# Mutating a helical minibinder against a Uma2 family endonuclease

A tyrosine on a short helical stretch is the landmark of this site on a Uma2 family endonuclease from a Chloroflexia bacterium. The binder is a helical protein of 66 residues. All structures here are modelled, and every verdict on binding is a prediction from those models, not a measurement.

Target sequence, possibly a single domain: MATTTTLSEQEYRELALSEPDRNWELWNGMPRAKPPMSMKHNAVSFLLGHFLQNQLERSVYRVNVNSDRARISSRAYYIPDVIVIPAAYQRVFEHDSRALGVYAKPLPFVAEVWSPSTGDYDITAKLPLYQGRGDLEIWFIHPSERTLTVWRKQPDGTYAEGHYTSGIVPVASLPNVTIDFDALLDG

Starting binder: MSEREKKKARYFEAIEEAQKEIAKLQAKVSKSVDPDDLQEELDKNPEYIALQEKALSLIKKLMAVN

The predicted pose of the binder on its target:
């Protein structure tokens, strides 16, 4: 197999900061700009973030949409469509205006919203990586099929899978947080 | 638009085109390969390797414009 030159972690971080007009991920050492997403994908992602933040105190949890990074390794950085971040994770960056939001620790909530431009490949590839990070609750939303799949980390380290097509869905990893799935898709 | 911005725009266009080609190849290979094996098959696919190397080369050129 031919040796492929890759981008170092430091070079990737420099790329992400210097070229902010694209959302750069790092896939096994190869940088990838997230493609433009559908209007529906963007609306669902924003509304989910909005609904989550409205139910969470920013002093405790912060919600980011298509912005900060989940780090798996020096060769793997992904930008989830929606994440909930313990505020303490961000306080280490508060005095560095150049810092990228990068989280190696488990996140309470990570969501991906399907879009034609990314298809099933990206979602399928990312699930085991988020589980390996120990993320507590992982949501995959398919707006056109109107489905939600939820993986919730159990005490034994495995993930329980749940499925929804409508209704009020609890975010088990967060205190007293629910999402009206119909409002999310139709709002 | 400055000459610097025009040069970066051309690199972005080429990078995005390479990424579209990569996505097409991923979709094509996925039709004949179990999802659990897909990345392994791609990593040994010569066309995939060449596209990844092309994209990386263009990205490094983009970074050098600064």
């Amino acid at each position: 197999m031919a040796t492929t030159t890759t981008l170092s972690e430091q070079e990737y971080r420099e790329l992400a900061l210097s070229e902010p007009d694209r959302n750069w991920e790092l896939w096994n050492g190869m940088p990838r700009a997230k493609p433009p997403m559908s209007m529906k994908h963007n609306a669902v992602s924003f509304l989910l973030g909005h609904f989550l933040q409205n139910q969470l105190e920013r002093s405790v949890y912060r919600v980011n949409v298509n912005s900060d990074r989940a780090r798996i390794s020096s060769r793997a950085y992904y930008i989830p469509d929606v994440i909930v971040i313990p505020a303490a994770y961000q306080r280490v960056f508060e005095h560095d205006s150049r810092a990228l939001g990068v989280y190696a620790k488990p996140l309470p909530f990570v969501a991906e919203v399907w879009s034609p431009s990314t298809g099933d490949y990206d979602i399928t590839a990312k699930l085991p990586l988020y589980q390996g990070r120990g993320d507590l609750e992982i949501w995959f939303i398919h707006p056109s099929e109107r489905t939600l799949t939820v993986w919730r980390k159990q005490p034994d380290g495995t993930y329980a899978e749940g499925h929804y097509t409508s209704g009020i869905v609890p975010v088990a990893s967060l205190p007293n947080v629910t999402i009206d799935f119909d409002a999310l898709l139709d709002g | 638009m400055s000459e610097r911005e025009k040069k970066k725009a051309r690199y972005f266009e080429a990078i995005e085109e390479a990424q579209k080609e990569i996505a097409k190849l991923q979709a094509k290979v996925s039709k004949s390969v179990d999802p659990d094996d897909l990345q392994e098959e791609l990593d040994k696919n010569p066309e995939y390797i060449a596209l990844q190397e092309k994209a990386l080369s263009l990205i490094k050129k983009l970074m050098a414009v600064n």

That tyrosine, target Tyr121, meets binder Gln26 in helix 1 and Leu38 and Gln39 in helix 2. Binder helix 3 lies across a largely nonpolar target surface that includes Leu7, Leu15, Trp24, Met30 and Pro31. Each variant is built from and compared with the working design, the best so far.

## Q19R

Binder Gln19, in helix 1, only grazes target Pro31 and Arg32. Compared with the starting design, Q19R produces looser predicted binding. The new arginine lies against target Arg32, so charge repulsion is the likely cost. Binder Glu16 also loses its salt bridge to target Arg22. Gln19 stays.

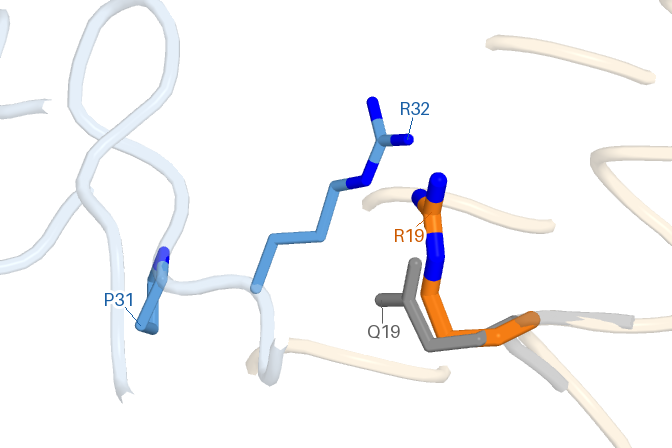
Q19R beside target Pro31 and Arg32, with the old side chain gray, the new one orange and target residues blue. Throughout, dashed lines are the polar contacts of just the one model drawn; a bond that most other predictions lack is treated as absent in the text.

## A27N

Binder Ala27, in helix 1, has no stable contact with the target. For A27N, predicted binding is higher. The asparagine hydrogen-bonds to the backbone of target Thr118, Asp120 and Tyr121, probably supplying polar partners that a methyl group cannot. Binder Gln19 also gains hydrogen bonds to the backbone of target Pro31 and Ala33. A27N enters the working design.

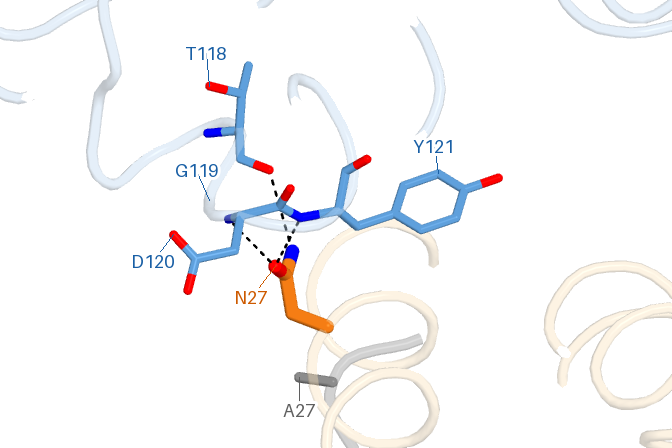
A27N with target Thr118, Gly119, Asp120 and Tyr121.

## Q26K

Binder Gln26 now hydrogen-bonds to target Arg32 and rests against Tyr121. Set against the working design, Q26K is inferior in modelled binding. Lysine keeps the tyrosine contact and forms a salt bridge with target Asp122, but it brings positive charge near Arg32. Binder Gln19 and Asn27 also lose some of their backbone hydrogen bonds. These costs seem to outweigh the new bridge, and the mutation is dropped.

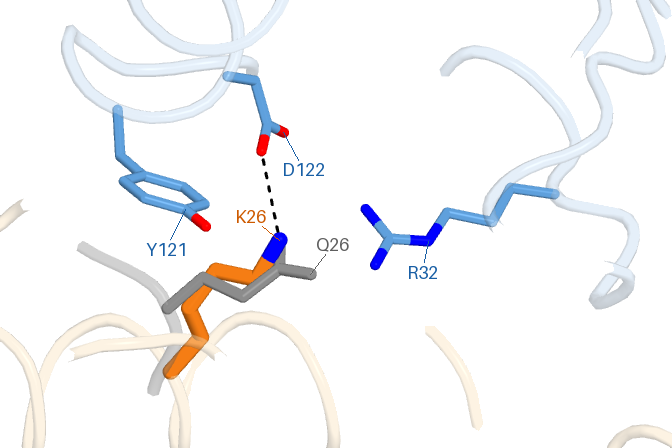
Q26K among target Arg32, Tyr121 and Asp122.

## Q26E

The same glutamine, touching target Arg32 and Tyr121, becomes glutamate. The predicted consequence for complex formation is a gain. The hydrogen bond to Arg32 becomes a salt bridge while the Tyr121 contact survives, so the benefit likely comes from adding a complementary charge with little change in shape. Q26E is carried forward.

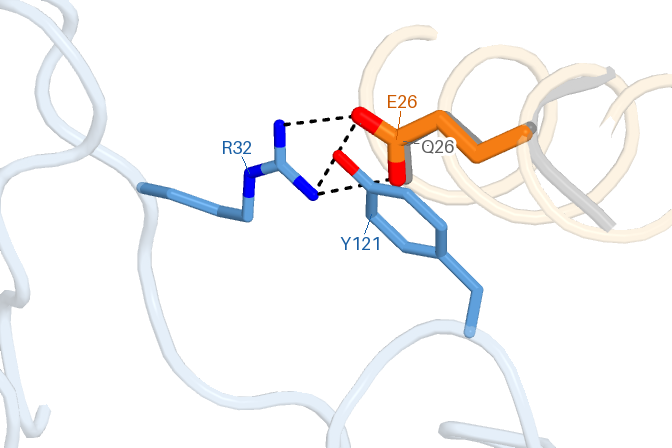
Q26E with target Arg32 and Tyr121.

## K60R

Binder Lys60, in helix 3, leans on target Leu7. K60R produces about equivalent predicted binding. Arginine retains that contact, hydrogen-bonds to the backbone of target Thr6 and forms a salt bridge with Glu11. The contacts do not explain why this brings no gain. The working design keeps Lys60.

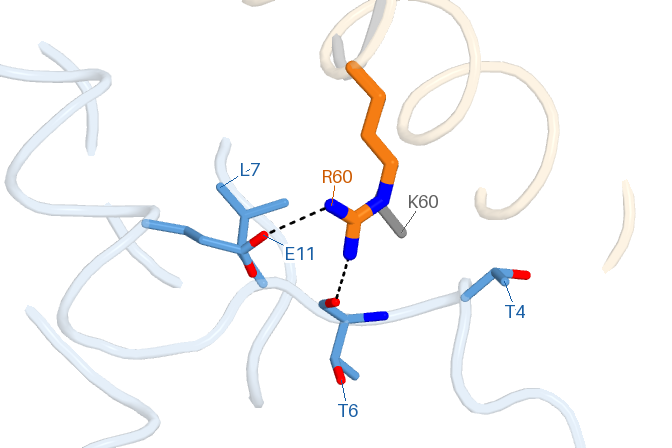
K60R near target Thr4, Thr6, Leu7 and Glu11.

## L56Y

Binder Leu56, in helix 3, sits against target Thr5, Thr6, Met30 and Pro31. For L56Y, computed binding is steady. Tyrosine trades target Pro31 for Leu7, and binder Lys60 gains a salt bridge to target Glu11. However, binder Gln52 loses target Met30, and binder Ile59 loses target Leu15 and Trp24. The gains and losses may cancel. Leu56 stays.

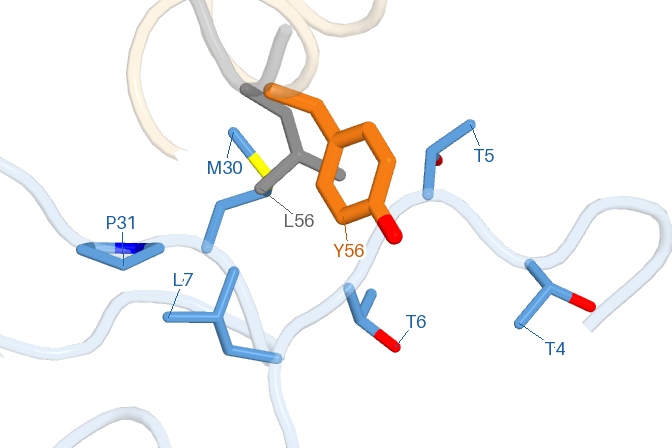
L56Y with target Thr4, Thr5, Thr6, Leu7, Met30 and Pro31.

## Q19F

Binder Gln19 hydrogen-bonds to the backbone of target Pro31 and Ala33 and lies along Arg32. The Q19F variant is barely distinguishable from the working design in predicted binding. The ring contacts target Trp24, Arg32 and Ala33, while binder Leu62 loses touch with Trp24. Aromatic packing apparently makes up for the lost hydrogen bonds, but no more. Gln19 is retained.

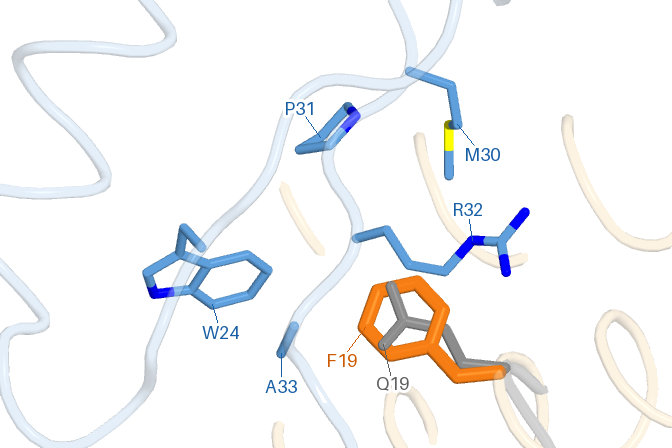
Q19F with target Trp24, Met30, Pro31, Arg32 and Ala33.

## N27T

Binder Asn27 bonds to the backbone of target Thr118, Asp120 and Tyr121. With N27T, the modelled result is a loss of binding strength. Threonine merely brushes Tyr121. Although polar, it is probably too short to reach the backbone groups that the amide engages. Asn27 stays.

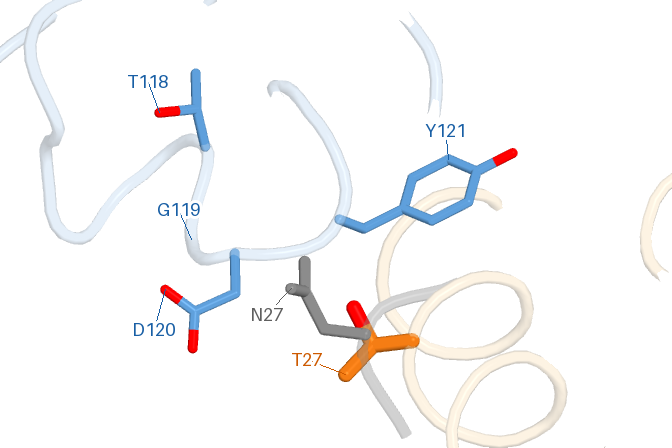
N27T beside target Thr118, Gly119, Asp120 and Tyr121.

## E26S

Binder Glu26 pairs with target Arg32 and touches Tyr121. E26S produces much looser predicted binding. Serine still meets the tyrosine but lacks the charge and length for the salt bridge, which likely accounts for much of the drop. Binder Met63 also loses contact with target Glu11. The variant is set aside.

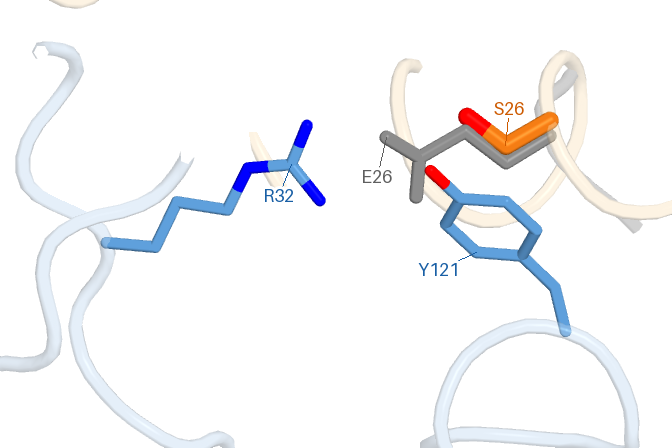
E26S with target Arg32 and Tyr121.

## K8R+S30F+L62K

In binder helix 1, Lys8 lies against target Glu19 in a salt bridge, and Ser30 skims target Tyr121. In helix 3, Leu62 contacts target Glu19 and Trp24. For the combined mutations, predicted binding is lower.

Binder Arg8 and Lys62 both pair with target Glu19, and binder Phe30 covers target Asp120, Tyr121 and Thr124. Yet target Trp24 loses binder residues 12 and 62, while binder Lys60 and Met63 lose target Leu7 and Glu11, respectively. Reduced packing may be responsible, though no single mutation can be blamed. None is kept.

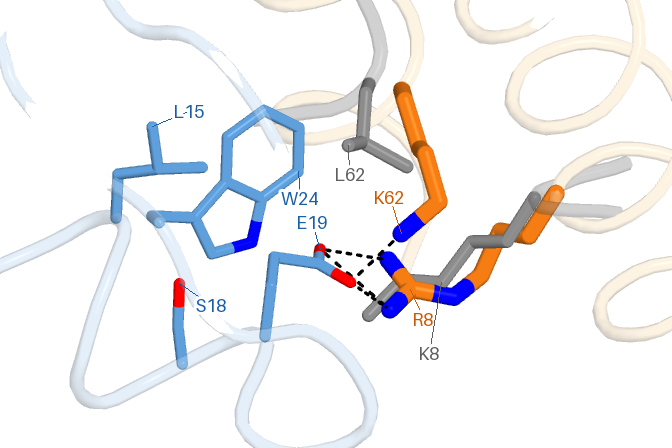
L62K and K8R with target Leu15, Ser18, Glu19 and Trp24.

## Q19V+N27F+M63N

Binder Gln19 and Asn27 bond to the target backbone around Pro31 and Tyr121, respectively, and binder Met63, in helix 3, nestles against target Leu7, Glu11 and Leu15. This variant is far inferior to the working design in predicted binding. The model cannot place the binder reliably, so new contacts are unknown. Removing hydrogen-bonding amides while making a nonpolar contact polar is a plausible cause, but the effects cannot be separated. All are discarded.

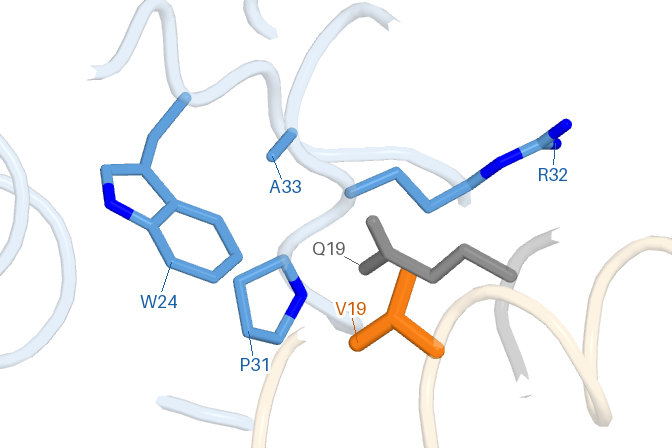
Q19V with target Trp24, Pro31, Arg32 and Ala33.

## E26L

Leucine replaces binder Glu26, the partner of target Arg32 and Tyr121. The expected effect on complex formation is a loss. Leucine keeps the tyrosine contact, but nonpolar bulk seems a poor substitute for the salt bridge. Binder Lys8 and Leu42 also lose packing against target Glu19 and Tyr121, respectively. Glu26 stays.

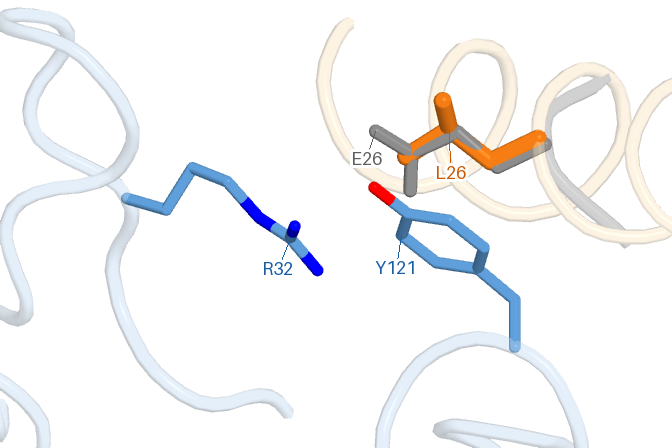
E26L with target Arg32 and Tyr121.

## E26H

Binder Glu26, still bridging to target Arg32 beside Tyr121, becomes histidine. E26H produces far looser predicted binding. The ring touches Tyr121 but offers no negative charge to Arg32, probably a central cost. Binder Asn27 also loses its bond to target Thr118, and binder Lys8 and Leu62 lose packing against target Glu19 and Trp24, respectively. The working design is unchanged.

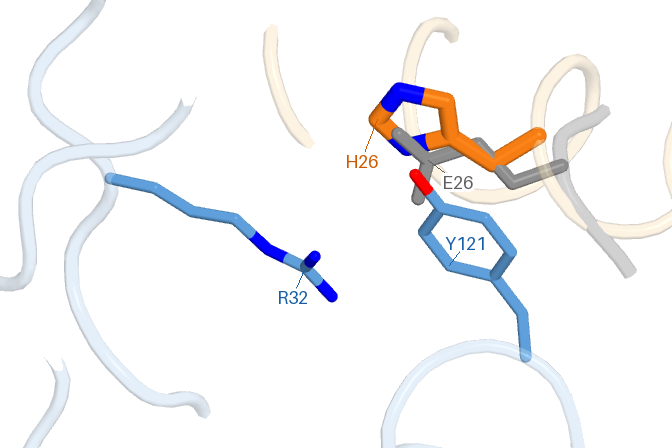
E26H with target Arg32 and Tyr121.

## S30L+A55S+K60R

Binder Ser30 has only glancing contact with target Tyr121. In helix 3, binder Ala55 has no consistent partner and Lys60 rests on target Leu7. For this combination, computed binding is higher.

Binder Leu30 fits against target Asp120, Tyr121 and Thr124, and binder Ser55 grazes target Pro31. Binder Arg60 exchanges target Leu7 for a hydrogen bond to the Thr6 backbone and a salt bridge to Glu11, while binder Leu62 loses target Glu19. K60R alone makes little predicted difference, so the leucine's packing is an attractive explanation, but no variant isolates it. All three mutations are carried forward.

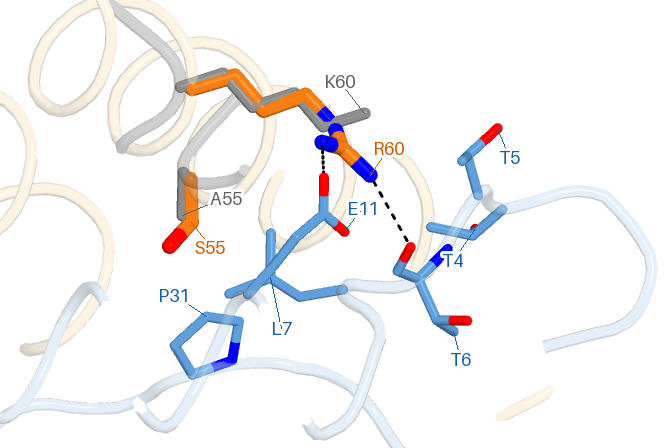
K60R and A55S with target Thr4, Thr5, Thr6, Leu7, Glu11 and Pro31.

## Q19L+I22R+M63F

Binder Gln19 bonds to the backbone of target Pro31 and Ala33, binder Ile22 in helix 1 just reaches target Arg32, and binder Met63 contacts target Leu7, Glu11 and Leu15. Against the working design, the variant's modelled binding is greatly inferior. No dependable bound arrangement emerges. Lost hydrogen bonds, positive charge near target Arg32 or crowding at binder position 63 could each contribute. None is adopted.

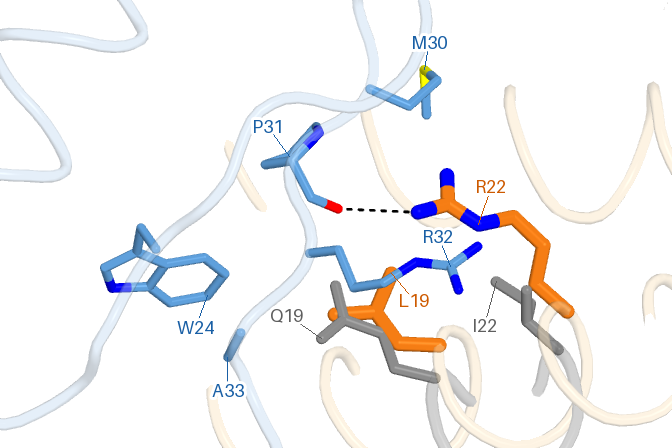
Q19L and I22R with target Trp24, Met30, Pro31, Arg32 and Ala33.

## The final design

The best design overall carries Q26E+A27N+S30L+A55S+K60R. Its interface is modelled with confidence, and its predicted binding is far better than that of the starting binder.

Final binder: MSEREKKKARYFEAIEEAQKEIAKLENKVLKSVDPDDLQEELDKNPEYIALQEKSLSLIRKLMAVN

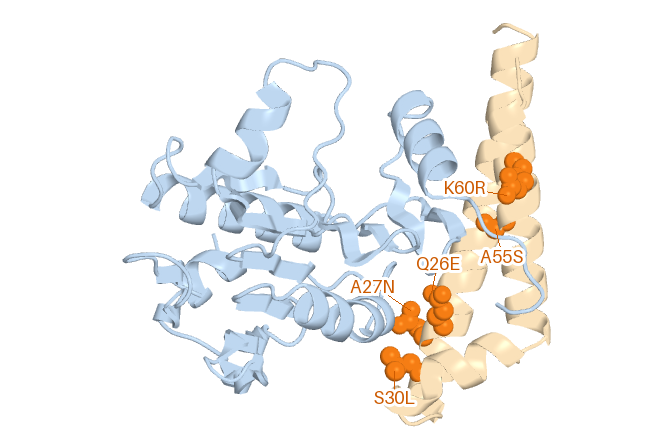
The final complex, with the target pale blue, the binder pale orange and side chains that differ from the start shown as orange spheres.

## What this target wants from a binder

The predictions most clearly favor glutamate at binder position 26, facing target Arg32, and asparagine at 27, reaching the backbone from target Thr118 to Tyr121. Binder Leu38, Gln39 and Leu42 also surround that tyrosine, as does Leu30, which is supported only in combination.

In binder helix 3, the preferred model has nonpolar Leu56, Ile59 and Met63 covering the surface around target Leu7, Leu15, Trp24, Met30 and Pro31. Tyrosine is tolerated at binder position 56, lysine or arginine at 60, and glutamine or phenylalanine at 19. Binder Lys8, Phe12 and Glu16, never mutated individually, complete the interface at target Glu19, Arg22 and Trp24.

The predictions argue against positive charge near target Arg32, giving up the acid at binder position 26, or shortening the amide at 27 to threonine. They also caution against trusting an added salt bridge, especially when existing hydrogen bonds or packing are lost with it.